Designing a minibinder for the PPC domain of AHL18

The target is the PPC domain of AT-hook motif nuclear-localized protein 18 (AHL18) from Arabidopsis thaliana. The binding site lies mostly on its beta strands, with a neighbouring helix contributing.

Target sequence: ANAFRCHVMEITNACDVMESLAVFARRRQRGVCVLTGNGAVTNVTVRQPGGGVVSLHGRFEILSLSGSFLPPPAPPAASGLKVYLAGGQGQVIGGSVVGPLTASSPVVVMAASFGNASYERLPLEEEEETEREID

Starting binder, 71 residues: GIYDFDEEQFKALAALAKKVEENGEKASLTLKPSNSDEELTITLDPNDPFSQKTIKAFLQMKKMYLAYKNQ

Structure prediction before any mutation:
Amino acid sequence: ANAFRCHVMEITNACDVMESLAVFARRRQRGVCVLTGNGAVTNVTVRQPGGGVVSLHGRFEILSLSGSFLPPPAPPAASGLKVYLAGGQGQVIGGSVVGPLTASSPVVVMAASFGNASYERLPLEEEEETEREID
Amino acid sequence: GIYDFDEEQFKALAALAKKVEENGEKASLTLKPSNSDEELTITLDPNDPFSQKTIKAFLQMKKMYLAYKNQ
Repeated sequence: ANAFRCHVMEITNACDVMESLAVFARRRQRGVCVLTGNGAVTNVTVRQPGGGVVSLHGRFEILSLSGSFLPPPAPPAASGLKVYLAGGQGQVIGGSVVGPLTASSPVVVMAASFGNASYERLPLEEEEETEREID
Repeated sequence: GIYDFDEEQFKALAALAKKVEENGEKASLTLKPSNSDEELTITLDPNDPFSQKTIKAFLQMKKMYLAYKNQ
């Protein structure tokens, strides 16, 4: 039921890595933890530490890719990716992905998934009575 | 495509990654992904940059898996 699974996913050129992973988590009804990505992306927008949003034009190689995706009823804001990207001339830029993460080569993602993930907070944390409660 | 590996298959892949990292020698494992009718041979080469990222990912997943199982 809540079995740990490992996934190796190839996301096709021109596809949105963000959407592909969100769809994967929704269809499998599992929480997904992304550990690595290999390939190139294009026209990425990232939010950097300190809050600034930077639009990156052109092609960047993925140095690291990490994050998590939760299926509904979790809100979209509970899901997301962080990247570190390499550009030309030794550029390294990182941040939280804002908007699509468009593949400009095949992108191979390695991820783990866990059983029926849930975002909902139950009132259980406020008391310590019974273990058999019905939502 | 997507390749799915169950818990036992993952443990075998993590063991392969650890062996390659420790021995510094290329090694392979053949298994049938849980979502496939065909066998897949996975080769990890410690001198190949992509294999190096894959090895690190499997070892990180092993730590995550062990934390999950010990709850």

The binder's first strand pairs with the target strand containing Cys6, Val8 and Glu10, while its second helix lies across the target's sheet. All structures and binding outcomes here are computed, not measured. Each step mutates the best design so far, and mutations carry forward only where stated. Residues belong to the binder unless assigned to the target.

Step 1. Is the Gly1Met, Ala67Glu variant a stronger binder?

Prediction: Yes, stronger. Met1 keeps the backbone hydrogen bond that glycine makes with target Glu10, and position 67, in the second helix, has no lasting target contact before or after. The contacts do not explain the gain. Both mutations are kept.

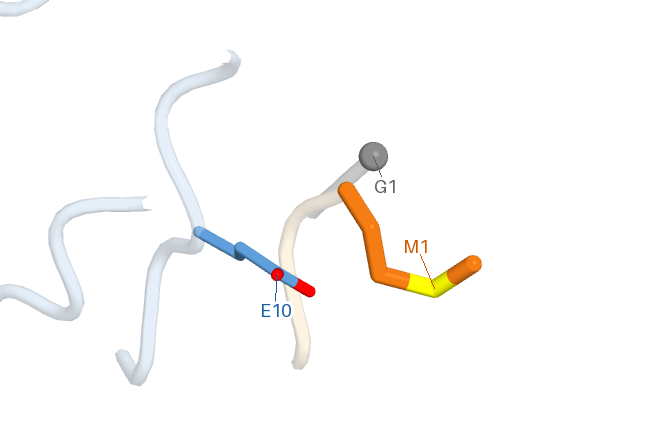
Gly1Met beside target Glu10, with the old residue gray, the new one orange and the target blue. Dashes in these pictures mark polar contacts in a single prediction; some don't hold up in repeat predictions, and the text doesn't count them.

Step 2. What do Asp4Trp and Phe5Tyr do to binding?

Prediction: They impair it greatly. In the first strand, Asp4 hydrogen-bonds to target His7 and forms a salt bridge with target Arg28. Tryptophan merely rests against target Arg5 and His7. Tyr5 preserves the backbone pairing but loses contact with target Val8. Either the lost charge or the added hydroxyl could be responsible.

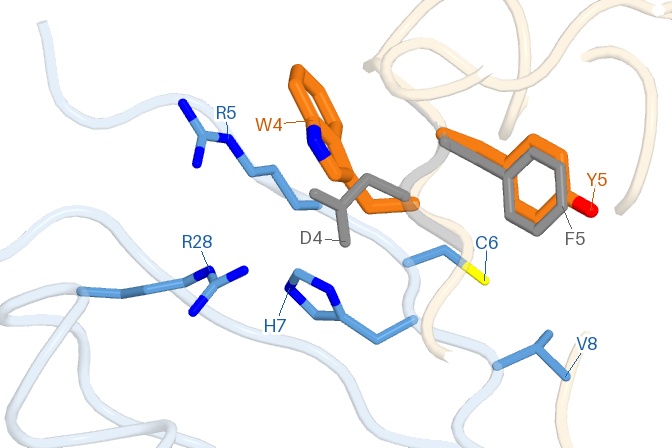
Asp4Trp and Phe5Tyr with target Arg5, Cys6, His7, Val8 and Arg28.

Step 3. If the Phe50Gln, Gln60Asn variant were built, would it beat the best design so far?

Prediction: Probably not; it would fall short. Phe50, in the second helix, covers target Asn38 and Val108. Glutamine gains a hydrogen bond to the former but leaves the latter, plausibly a poor trade. Position 60 only grazes target Leu35 either way.

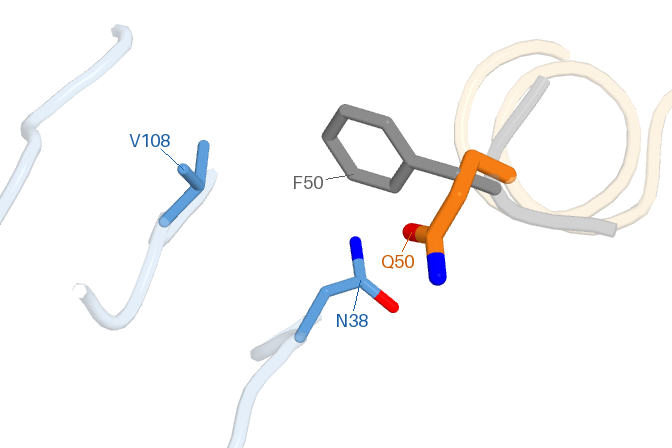
Phe50Gln with target Asn38 and Val108.

Step 4. Is the Phe10Tyr, Tyr65Met variant worse at binding than the best design so far?

Prediction: Yes, far worse. Tyr10, in the first helix, still meets target Phe4 and Cys6, and Met65 still meets target Phe4. However, the binder shifts, and Phe50 leaves its usual partners. A hydroxyl may be costly to bury at position 10, though neither mutation is tested alone.

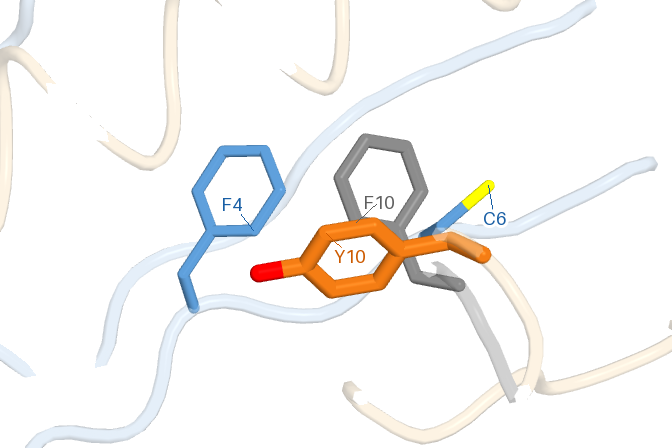
Phe10Tyr with target Phe4 and Cys6.

Step 5. Do Ser34Val and Tyr65Leu make a stronger binder?

Prediction: Yes, slightly stronger. Loop position 34 has no persistent target contact in either design. Leu65, in the second helix, takes over tyrosine's contact with target Phe4, a nonpolar ring that should suit leucine. The small gain belongs to the pair, and both carry forward.

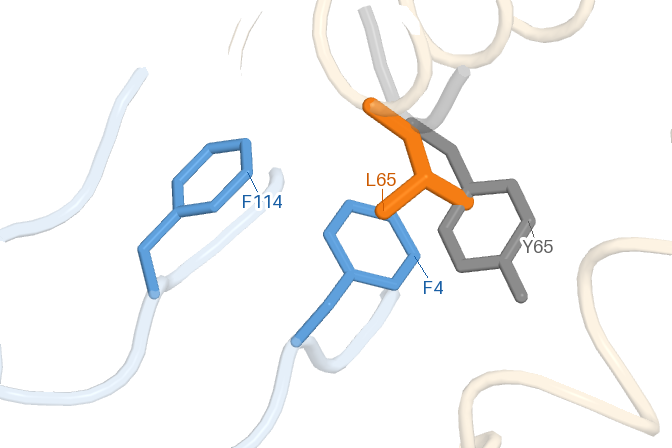
Tyr65Leu with target Phe4 and Phe114.

Step 6. How does Met1His affect binding?

Prediction: It impairs it. The backbone bond to target Glu10 survives, so local contacts offer no explanation. Farther away, the second helix loses some packing against target Leu35, Asn38 and Met110.

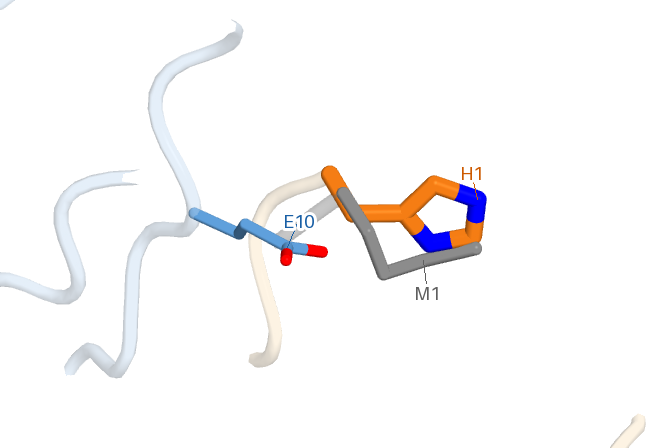
Met1His with target Glu10.

Step 7. Would a variant with Phe50Lys and Met61Leu outdo the best design so far?

Prediction: Probably not; it would fall far short. Lys50 touches target Asn38 but not Val108. Met61, in the second helix, reaches target Cys6, Leu35, Met110, Ala111 and Ala112. Leucine gains target Phe4 but loses target Cys6, Met110 and Ala111. Its shorter, branched chain may fit this hydrophobic patch poorly, although the lysine could also account for the drop.

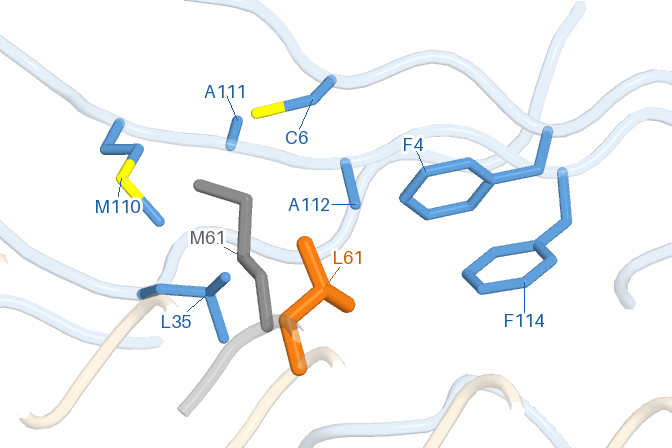
Met61Leu with target Phe4, Cys6, Leu35, Met110, Ala111 and Ala112.

Step 8. Does the Thr54Met variant bind worse than the best design so far?

Prediction: No, it's better. Both side chains sit against target Met110 from the second helix. With no new partner appearing, the gain may reflect a snugger nonpolar fit, or methionine's greater tendency to form helices. Met54 is kept.

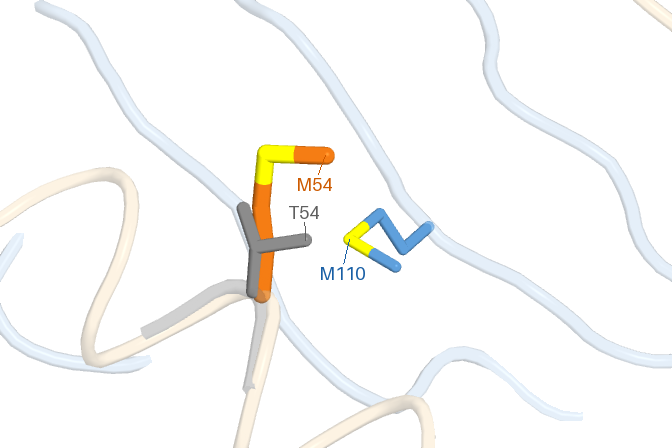
Thr54Met with target Met110.

Step 9. Is the Phe50Thr variant a stronger binder?

Prediction: No, it's weaker. Threonine only brushes target Asn38 and misses target Val108. Because this mutation comes alone, it is the clearest sign that position 50 needs a large side chain to span both.

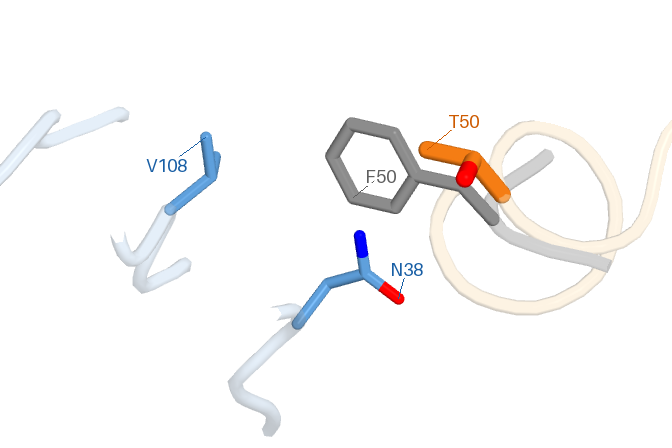
Phe50Thr with target Asn38 and Val108.

Step 10. What does Met54Trp do to binding?

Prediction: It impairs it severely. Tryptophan retains target Met110 and adds target Val8 and Val108, but Phe5 and Phe50 lose their hold on those same valines. The bulky ring seems to crowd out its neighbours, so extra contacts at one position can cost the interface overall.

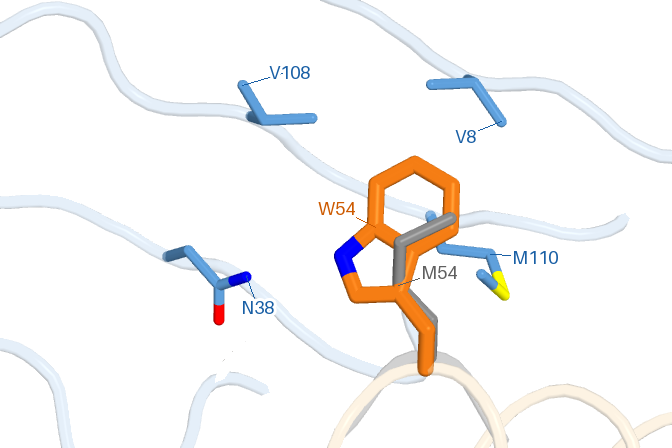
Met54Trp with target Val8, Asn38, Val108 and Met110.

Step 11. If built, would the Phe5His, Phe50Met variant beat the best design so far?

Prediction: Probably not; it would bind less well. Met50 preserves contact with target Asn38 and Val108. The more polar His5 stays paired with target Cys6 but loses target Val8, as Tyr5 does. That points toward position 5 without isolating it.

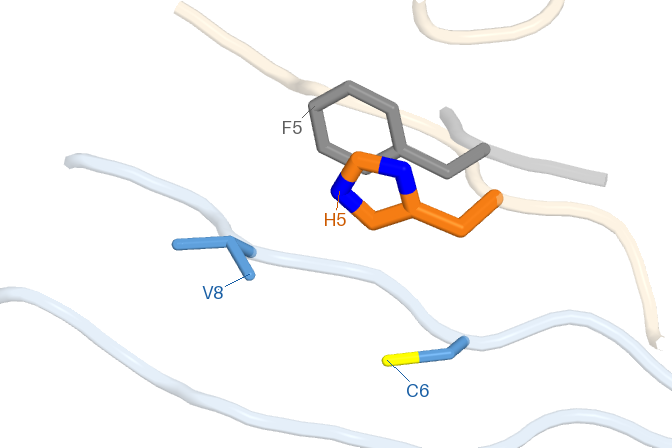
Phe5His with target Cys6 and Val8.

Step 12. Is the Lys26Glu, Phe50Val variant a worse binder?

Prediction: Yes, worse. Loop position 26 makes no stable target contact with either charge. Val50, like threonine, skims target Asn38 and loses target Val108, suggesting that hydrophobicity without reach is not enough.

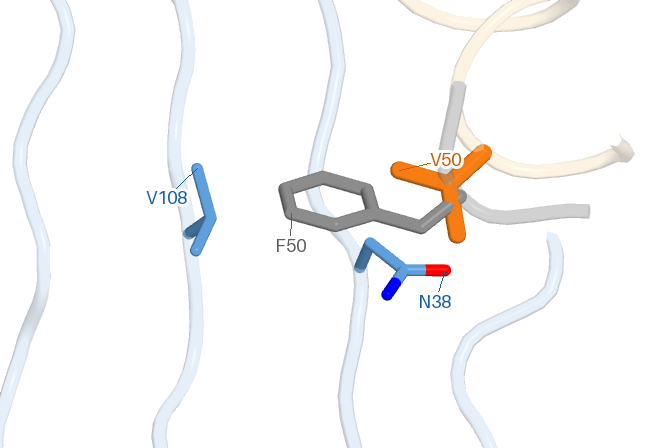
Phe50Val with target Asn38 and Val108.

Step 13. Do Ile2Met and Asp6Val give a stronger binder?

Prediction: No, it binds about as well. In the first strand, Met2 lies against target Met9 and Phe24 just as isoleucine does. Val6, in the following loop, makes firmer contact with target Arg5, with no net benefit. Phe5 loses target Val8 here too, so that loss is not always decisive.

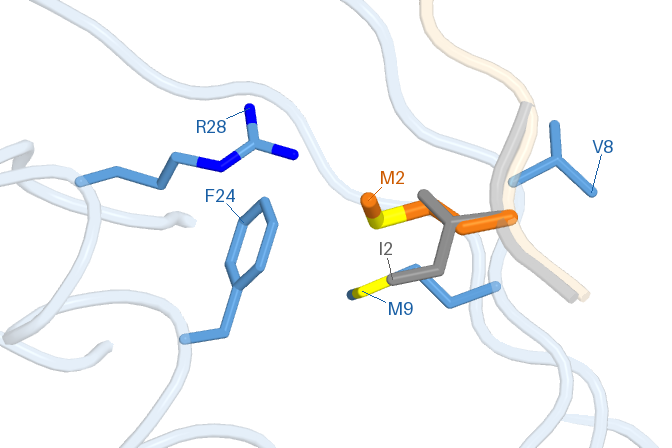
Ile2Met with target Met9 and Phe24, the old binder overlaid on the new pose.

Step 14. How do Phe10Trp and Lys53Thr affect binding?

Prediction: They impair it greatly. From the second helix, Lys53 hydrogen-bonds to target Asn38 and to the backbone of target Gly37 and Ile62. The shorter threonine bonds to target Thr36 instead. Trp10 retains target Phe4 and Cys6, but its bulk may unsettle nearby packing, so the two could share the blame.

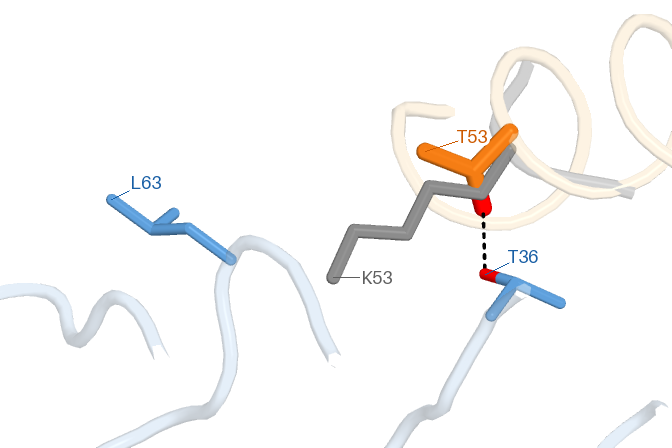
Lys53Thr with target Thr36 and Leu63, the old binder overlaid on the new pose.

Step 15. Would an Ile2Leu variant outperform the best design so far?

Prediction: Probably not; they'd be even. Leucine also nestles against target Met9 and Phe24, a patch that appears to accept various medium-sized hydrophobic side chains.

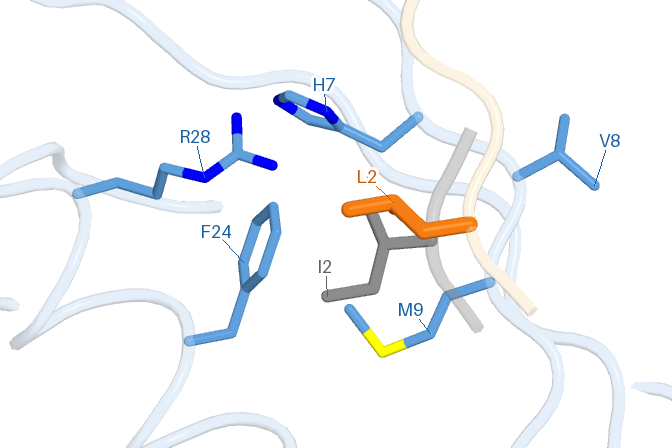
Ile2Leu with target His7, Val8, Met9, Phe24 and Arg28.

Step 16. Is the Tyr68Ile variant worse at binding than the best design so far?

Prediction: No, they're comparable. The binder shifts, yet isoleucine, near the end of the second helix, maintains the contact with target Phe114. Tyrosine's ring and hydroxyl seem dispensable here.

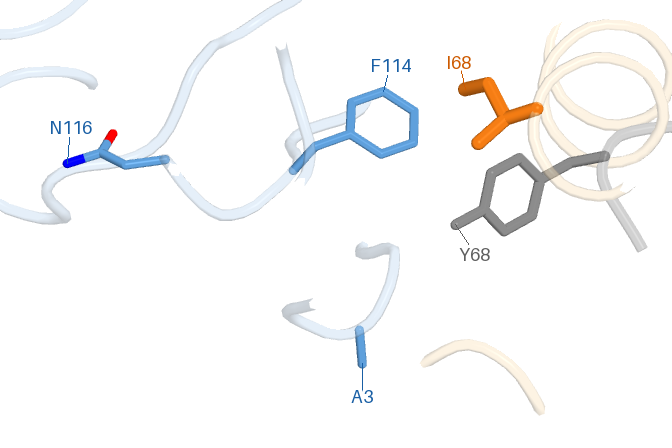
Tyr68Ile with target Ala3, Phe114 and Asn116.

The best design overall comes from step 8 and carries Gly1Met, Ser34Val, Thr54Met, Tyr65Leu and Ala67Glu. It is predicted to bind far better than the starting design.

Final sequence: MIYDFDEEQFKALAALAKKVEENGEKASLTLKPVNSDEELTITLDPNDPFSQKMIKAFLQMKKMLLEYKNQ

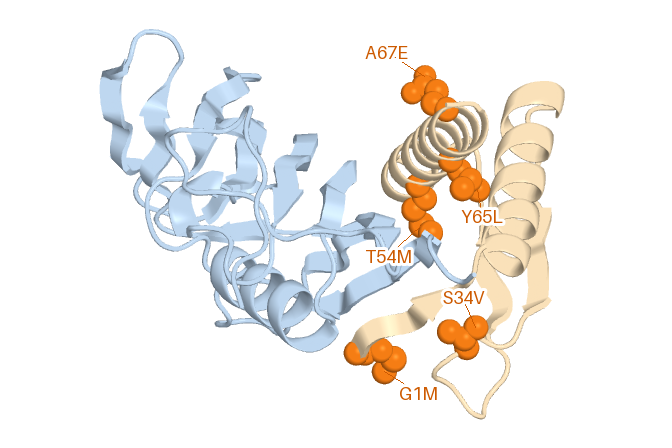
The final complex, with the target pale blue, the binder pale orange and side chains that differ from the start as orange spheres.

For this target, the predictions favor a paired strand together with a helix that covers the hydrophobic sheet around target Met110. Single mutations support methionine at 54, a large nonpolar side chain such as phenylalanine at 50, and methionine over histidine at 1. Paired mutations suggest, less firmly, keeping an acidic Asp4 opposite target Arg28, plain aromatic rings at Phe5 and Phe10, a long hydrogen-bond donor at Lys53 and a flexible Met61. Positions 2, 65 and 68 tolerate some hydrophobic alternatives.

The predictions disfavor short or polar residues at 50 and tryptophan at 54, and probably added polarity at 5 or 10.